Mutating a minibinder against an Ekhidna SiaC family protein

The starting design is a 77-residue minibinder whose three helices lie against a mostly helical face of its target, a SiaC family regulatory phosphoprotein domain-containing protein from Ekhidna.

Starting design: EEEEEEEEIEDEVIREMLKLPDEVMEEIKYAFKKATSSSGSFPSSDSNGGHFTFKQFLEMLDFVESILASILRALRQ

Target: MKESYIREATRTTPYACVNFQAGKIELQGRSSPENTMEFYEPFIRAITMIGKLNKEKIEADFKLMYFNTSSARCIYLIVKQLKRLEDSGKNVVINWYAEEDDEDMLETGMDFQDIVDINFNIIMTKSTDEYV

The two are predicted to dock like this:
């Protein structure tokens, strides 16, 4: 059995990881893929596969610095797939990370939180090397 | 049996939504914005013309998803 689905970040695509044993999903970086379906379809398929495993808890971390409109559609589909997993009985938590001064990303996370009835946390981080 | 059939429809909806070209999405956005304003007047692109918010974009996606699911269910009959 494959332990993880991993796509390393590129200039236009985020780091994407589905860890099947840990039940952890991560999307990190910037998303403006040239072929949005080619990037996101296998990631979404991996998330579907985690639901077929005997894993009780699923945690998804979104650490996005930017995403374009076509990526937003895919992120919506990911959030909806996570909701389907929760509806099937899994314990699903979504964590949306945004820097405290990134008002657009904070509002975006709140918009997802409002439209999808799932355990969705907005995690404000400091933009921050001020004391080092 | 019925649950498995619903999973197939849901998977197909995802694939169809991924396939929608950006220009089609812009046409849907325009139509959705027009349909959700009470007068149906032509949308303006200026700042006073009714900004299309990200939340409205997500609501549009939810609507498109439900329409595609309905179509796919109908085609199975």

On binder helix 1, I14, M17 and L18 gather around target L77. Helix 2 brings D22 and M25 to target R73. On helix 3, F54, F57, L58 and L61 cover a patch including target A72, Y76 and F112, while binder D62 and E65 form salt bridges with target K80.

All structures and binding effects here are computed predictions, not measurements. Each round mutates the parent, meaning the best design so far.

Problem: What does F54W do to the strength of the complex?

Solution: It is predicted to strengthen it, and this design becomes the parent. The larger ring on helix 3 trades contact with target F112 for T69, and a backbone hydrogen bond forms with target D111. Binder D22 and E26 also gain hydrogen bonds to target S70 and T69, respectively, which may contribute.

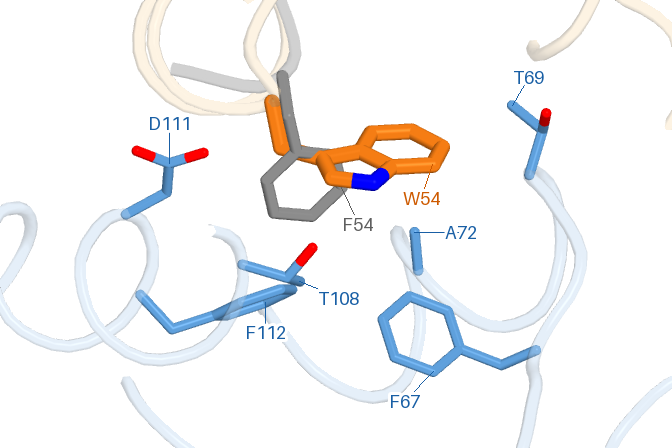
F54W is shown with the old side chain gray, the new one orange, and target F67, T69, A72, T108, D111 and F112 blue. Only one of the repeated predictions is pictured each time, with dashes for its possible hydrogen bonds; the text follows the consensus of the predictions, so the two can differ.

Problem: Would dropping L61I from the panel mean missing a better binder?

Solution: No, predicted binding is about the same, so the parent stays. Isoleucine keeps this helix 3 position against target Y76 but loses target R73. New contacts elsewhere, including binder L18 against target C74, may compensate.

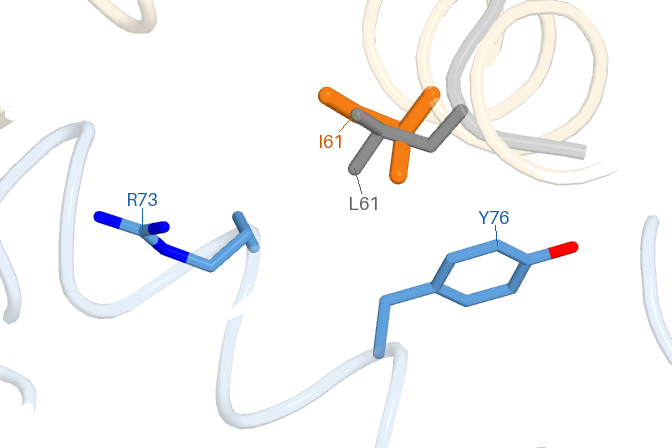
L61I is shown beside target R73 and Y76.

Problem: Say what D62Q does to the interaction with the target.

Solution: It loosens the modelled interaction. On helix 3, aspartate hydrogen-bonds to target Y76 and pairs with target K80. Neutral glutamine rests against target Y76 and I115 without those bonds, suggesting that packing cannot replace them.

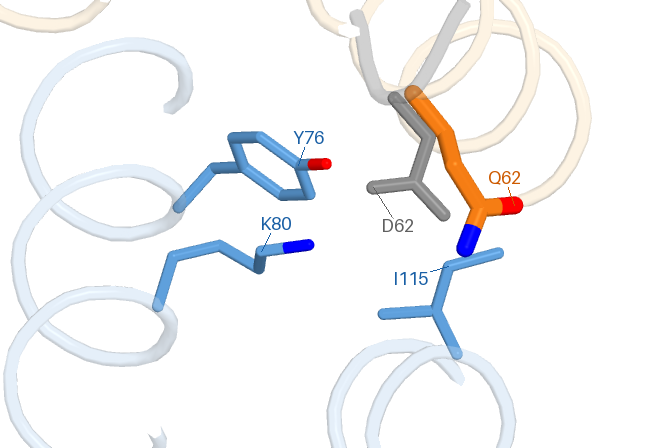
D62Q appears with target Y76, K80 and I115.

Problem: Does F57Y hurt binding?

Solution: Yes, predicted binding declines. Tyrosine keeps this helix 3 position against target T69, adds a hydrogen bond to its backbone and reaches target A72. However, binder D22 and E26 lose their hydrogen bonds to target S70 and T69, perhaps outweighing the local gain.

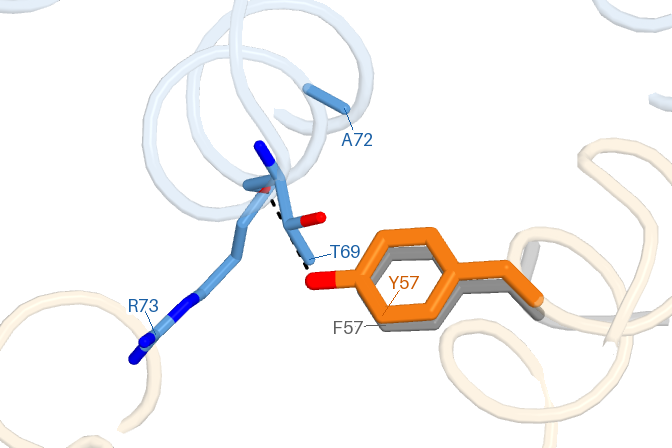
F57Y appears with target T69, A72 and R73.

Problem: Say whether M17V hurts or helps binding.

Solution: It hurts predicted binding greatly. This helix 1 methionine lies against target L77 and makes a backbone hydrogen bond with target R73. With valine, the binder cannot be placed reliably. A short, branched side chain may suit both the helix and this surface poorly.

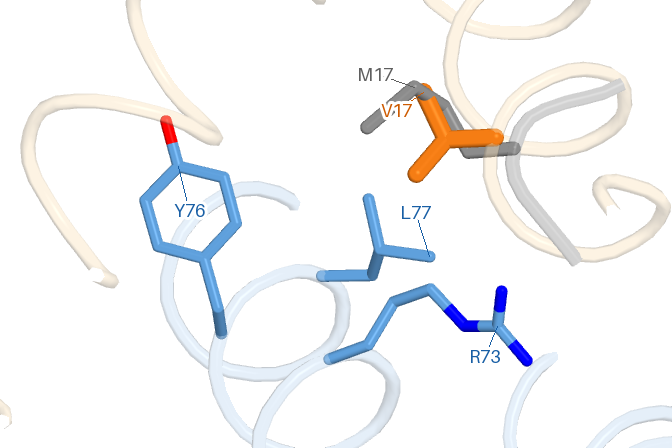
M17V is drawn with target R73, Y76 and L77.

Problem: What does M17L do to the strength of the complex?

Solution: It is predicted to weaken it greatly. Leucine retains both of methionine's interactions, with target R73 and L77, so the contacts do not explain the loss.

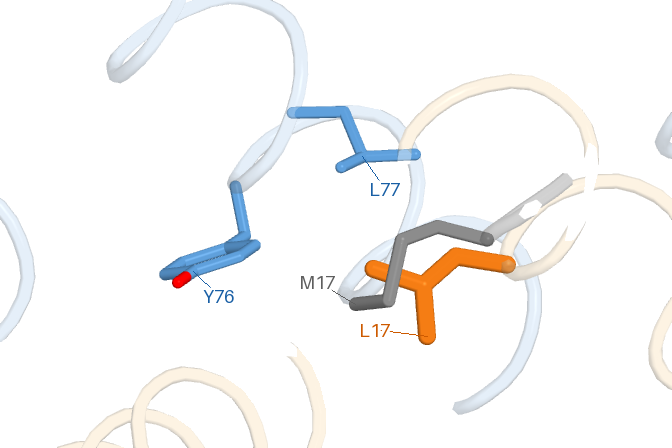
M17L is drawn with target Y76 and L77.

Problem: Would dropping E26D+K29T+W54F mean missing a better binder?

Solution: No, predicted binding declines. On helix 2, E26 and K29 both hydrogen-bond to target T69, and their shorter replacements make no lasting contact. Restoring phenylalanine at binder position 54 removes another contact with that threonine. Releasing it may matter, but the three effects are mixed together.

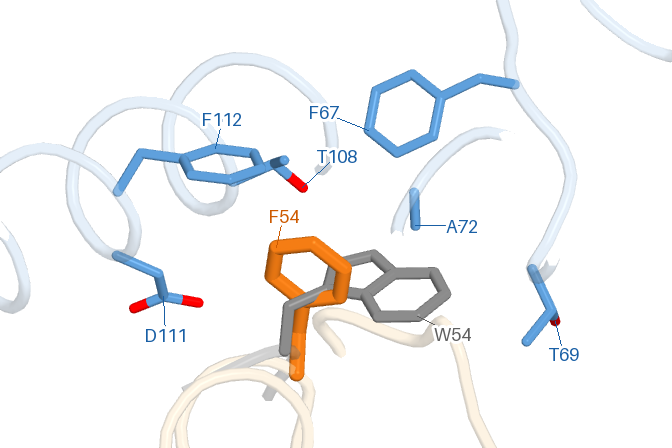
W54F appears among target F67, T69, A72, T108, D111 and F112.

Problem: Say what E7L does to the interaction.

Solution: It loosens the modelled interaction sharply. This helix 1 glutamate only grazes target K52, while leucine makes a backbone hydrogen bond with target R84. The contacts offer no clear reason for so large a drop.

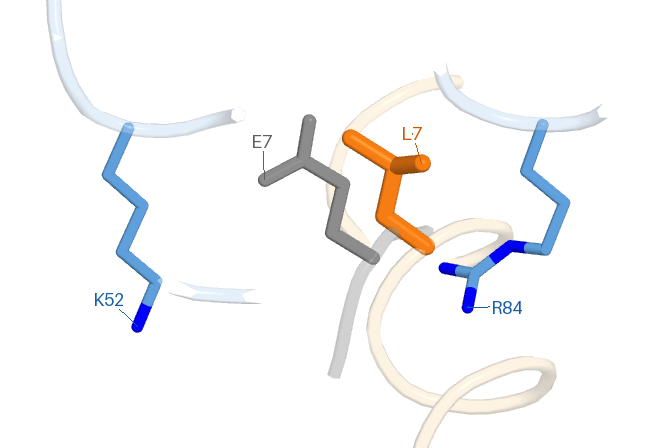
E7L is shown with target K52 and R84.

Problem: Does R15D hurt binding?

Solution: Yes, predicted binding falls steeply. On helix 1, arginine sits near positive target R45, whereas aspartate sits near negative target E41. One like-charge pairing replaces another, and the new one may cost more on an already acidic helix.

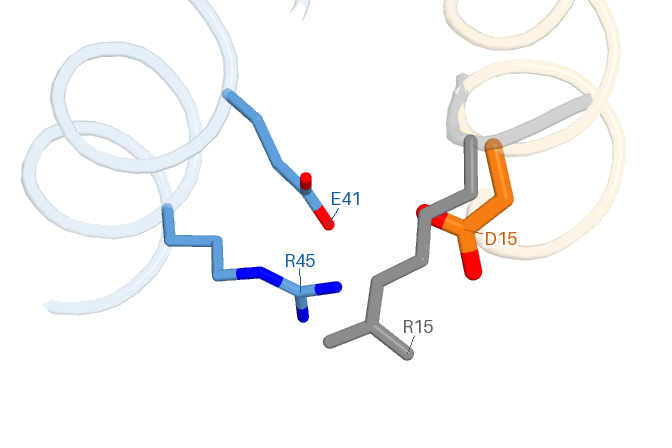
R15D is shown with target E41 and R45.

Problem: Say whether K29S+T53Y+W54H hurts or helps binding.

Solution: It hurts predicted binding badly. In the binder loop, tyrosine replaces a marginal contact with hydrogen bonds to the backbone of target F67, N68 and T69. But serine lets go of target T69, and histidine gives up tryptophan's broad packing, merely brushing target D111. The losses seem to dominate, though none is isolated.

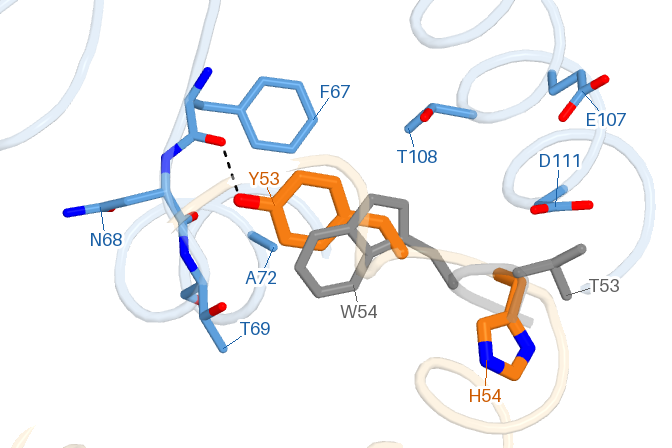
W54H and T53Y appear with target residues including F67, N68, T69 and D111.

Problem: What does T53R+W54H+L61Y do to the strength of the complex?

Solution: It is predicted to weaken it severely, leaving no dependable binding arrangement. The loop gains a charge while two helix 3 residues, which covered target A72, R73 and Y76, become more polar. Any of these mutations could be responsible.

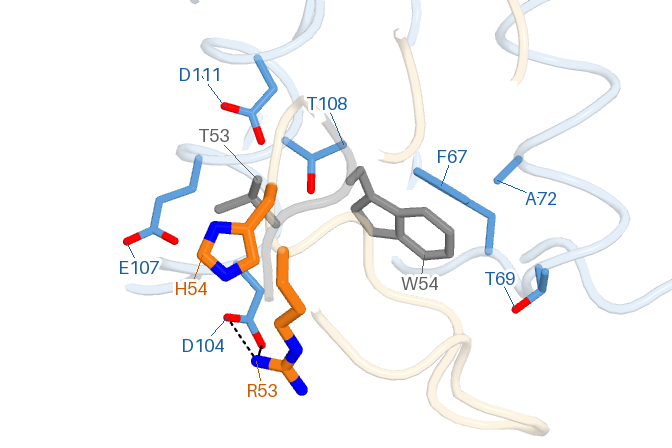
W54H and T53R appear with target residues including A72, E107, T108 and D111.

Problem: Would dropping D11S mean missing a better binder?

Solution: No, binding is expected to be much worse. This helix 1 aspartate only skims target T48, and serine finds no stable partner. Binder E26 also loses its hold on target T69, but the size of the effect remains unexplained.

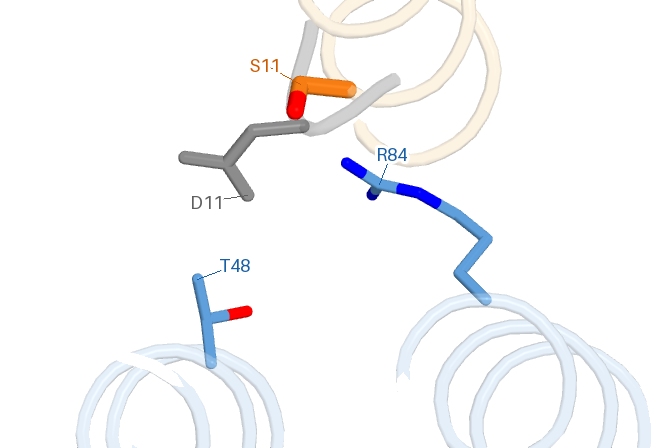
D11S is drawn with target T48 and R84.

Problem: Say what M17N+M25H+N48K does to the interaction.

Solution: It loosens the modelled interaction drastically, and the binder's placement becomes uncertain. Two methionines that lay against target L77 and R73 turn polar, while binder loop residue N48 had no regular contact to lose. The earlier M17 results make that position a suspect, without proving it.

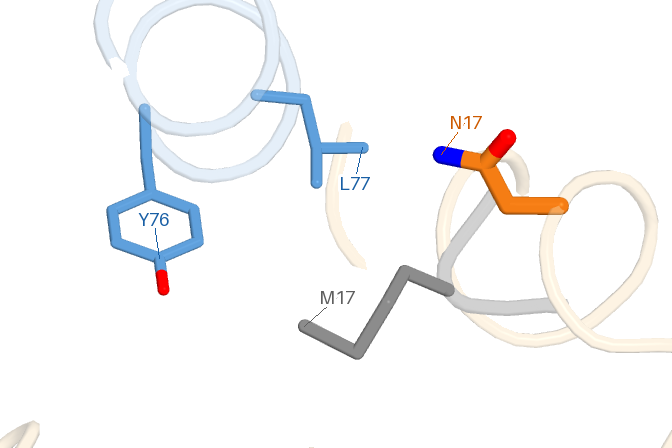
M17N is overlaid on the parent's pose beside target Y76 and L77.

Problem: Does L61A hurt binding?

Solution: Yes, predicted binding suffers greatly, and no reliable complex emerges. Alanine removes most of the side chain that covered target R73 and Y76. Since isoleucine is tolerated, hydrophobic bulk probably matters more here than exact shape.

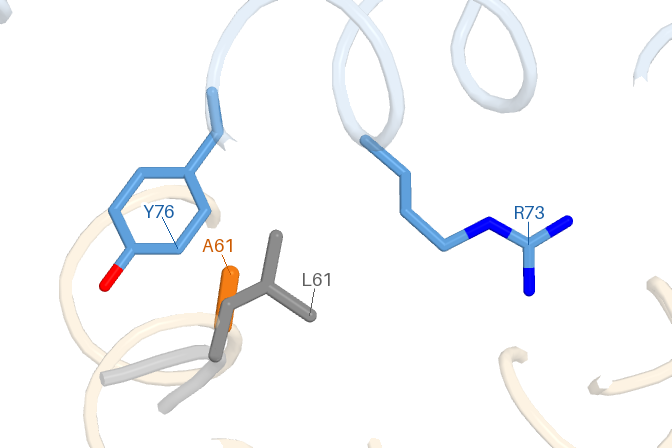
L61A is shown beside target R73 and Y76.

Problem: Say whether W54L hurts or helps binding.

Solution: It hurts predicted binding. Leucine touches target T108, D111 and F112 but gives up target F67, T69 and A72, along with the backbone hydrogen bond. Its compact, forked shape may span this patch poorly.

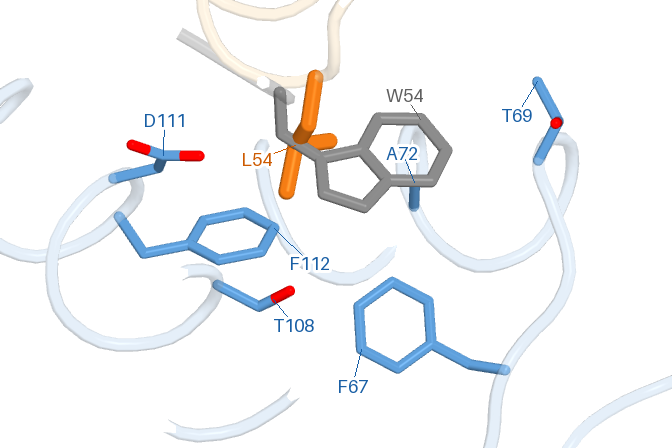
W54L appears among target F67, T69, A72, T108, D111 and F112.

Problem: What does M17I+D22Y+W54K do to the strength of the complex?

Solution: It is predicted to weaken it greatly, with no trustworthy placement. The binder loses the charge that paired with target R73, replaces its sensitive helix 1 methionine and puts lysine where tryptophan met target F67 and A72. Each is a plausible cost.

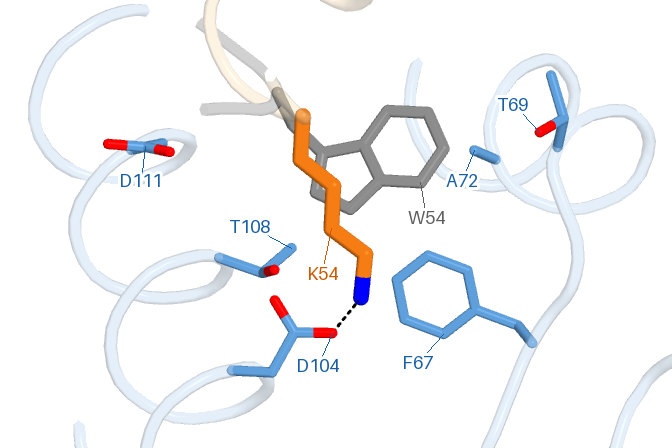
W54K appears with target residues including F67, A72, D104 and D111.

Problem: Would dropping E10K+L20M+W54M mean missing a better binder?

Solution: Yes, it is predicted to bind better and becomes the parent. Binder K10 still rests against target R84 despite their like charges, and its helix 1 neighbor E7 gains a salt bridge and backbone hydrogen bond there. Binder loop position 20 keeps its backbone hydrogen bond with target R73. Binder M54 holds target A72, T108 and D111 but releases F67 and T69. The helix 2 hydrogen bonds gained with F54W disappear, so they seem dispensable. No single mutation can take the credit.

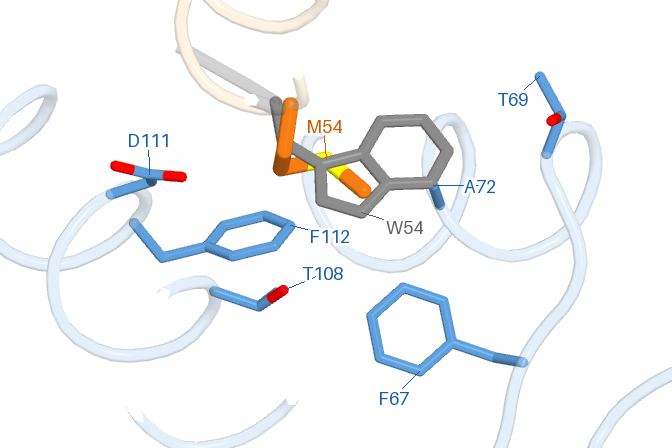
W54M appears among target F67, T69, A72, T108, D111 and F112.

Problem: Say what M17V+K19G+G49Y does to the interaction.

Solution: It loosens the modelled interaction relative to the new parent. Valine keeps target R73 and L77 but loses Y76, which methionine reaches in this parent. Glycine at binder position 19 nearly abandons target M37 and may destabilize helix 1. Binder loop position 49 has no persistent contact before or after.

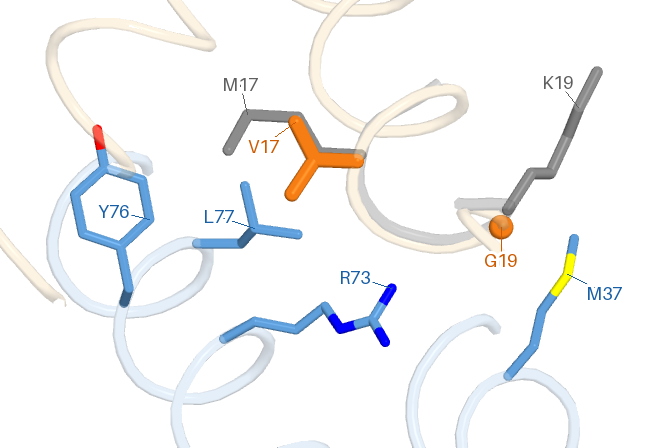
M17V and K19G are drawn with target M37, R73, Y76 and L77.

Problem: Does E7K+L18V+K55E hurt binding?

Solution: Yes, predicted binding drops sharply. The two charge reversals remove salt bridges to target R84 and D114, and the new helix 3 glutamate sits near acidic target D111. Valine, shorter than leucine, loses target I44 and L77. Both charge and packing may contribute.

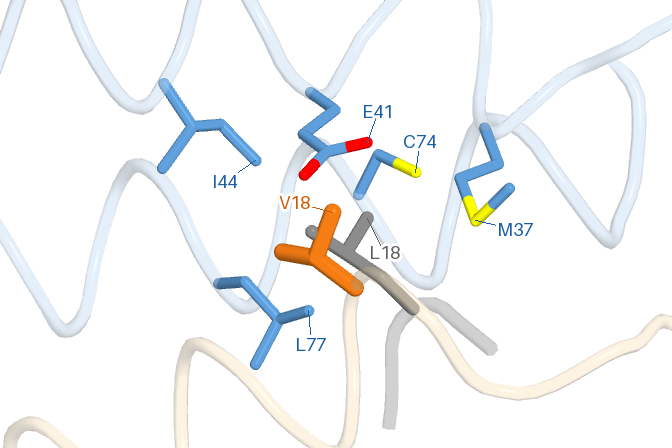
L18V is drawn with target M37, E41, I44, C74 and L77.

The best design overall carries E10K+L20M+F54M relative to the start. It is predicted to bind far better than the starting design, with a confidently modelled interface.

Final design: EEEEEEEEIKDEVIREMLKMPDEVMEEIKYAFKKATSSSGSFPSSDSNGGHFTMKQFLEMLDFVESILASILRALRQ

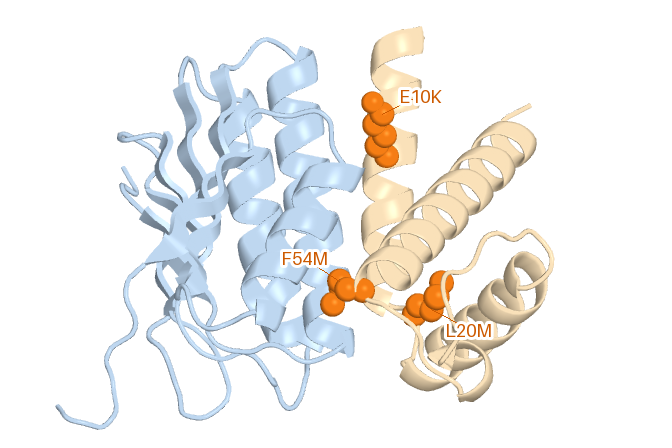
The final complex shows the target in pale blue, the binder in pale orange and the side chains that differ from the start as orange spheres.

The predictions favor a binder that covers target R73, Y76 and L77 with sizable hydrophobic side chains: methionine at 17, leucine or isoleucine at 61, and probably leucine at 18. At binder position 54, facing target A72, T108 and D111, tryptophan beats phenylalanine and leucine, while methionine works alongside E10K+L20M. Binder F57 is preferred over tyrosine, and L58 packs broadly but is untested.

Around that core, the predictions favor keeping the binder's charged partners: D62 for target K80, E7 and D11 for target R84, and, less certainly, D22 for target R73 and K55 for target D114. On the binder, they argue against replacing M17, shrinking L61, neutralizing E7, D11 or D62, and making R15 acidic.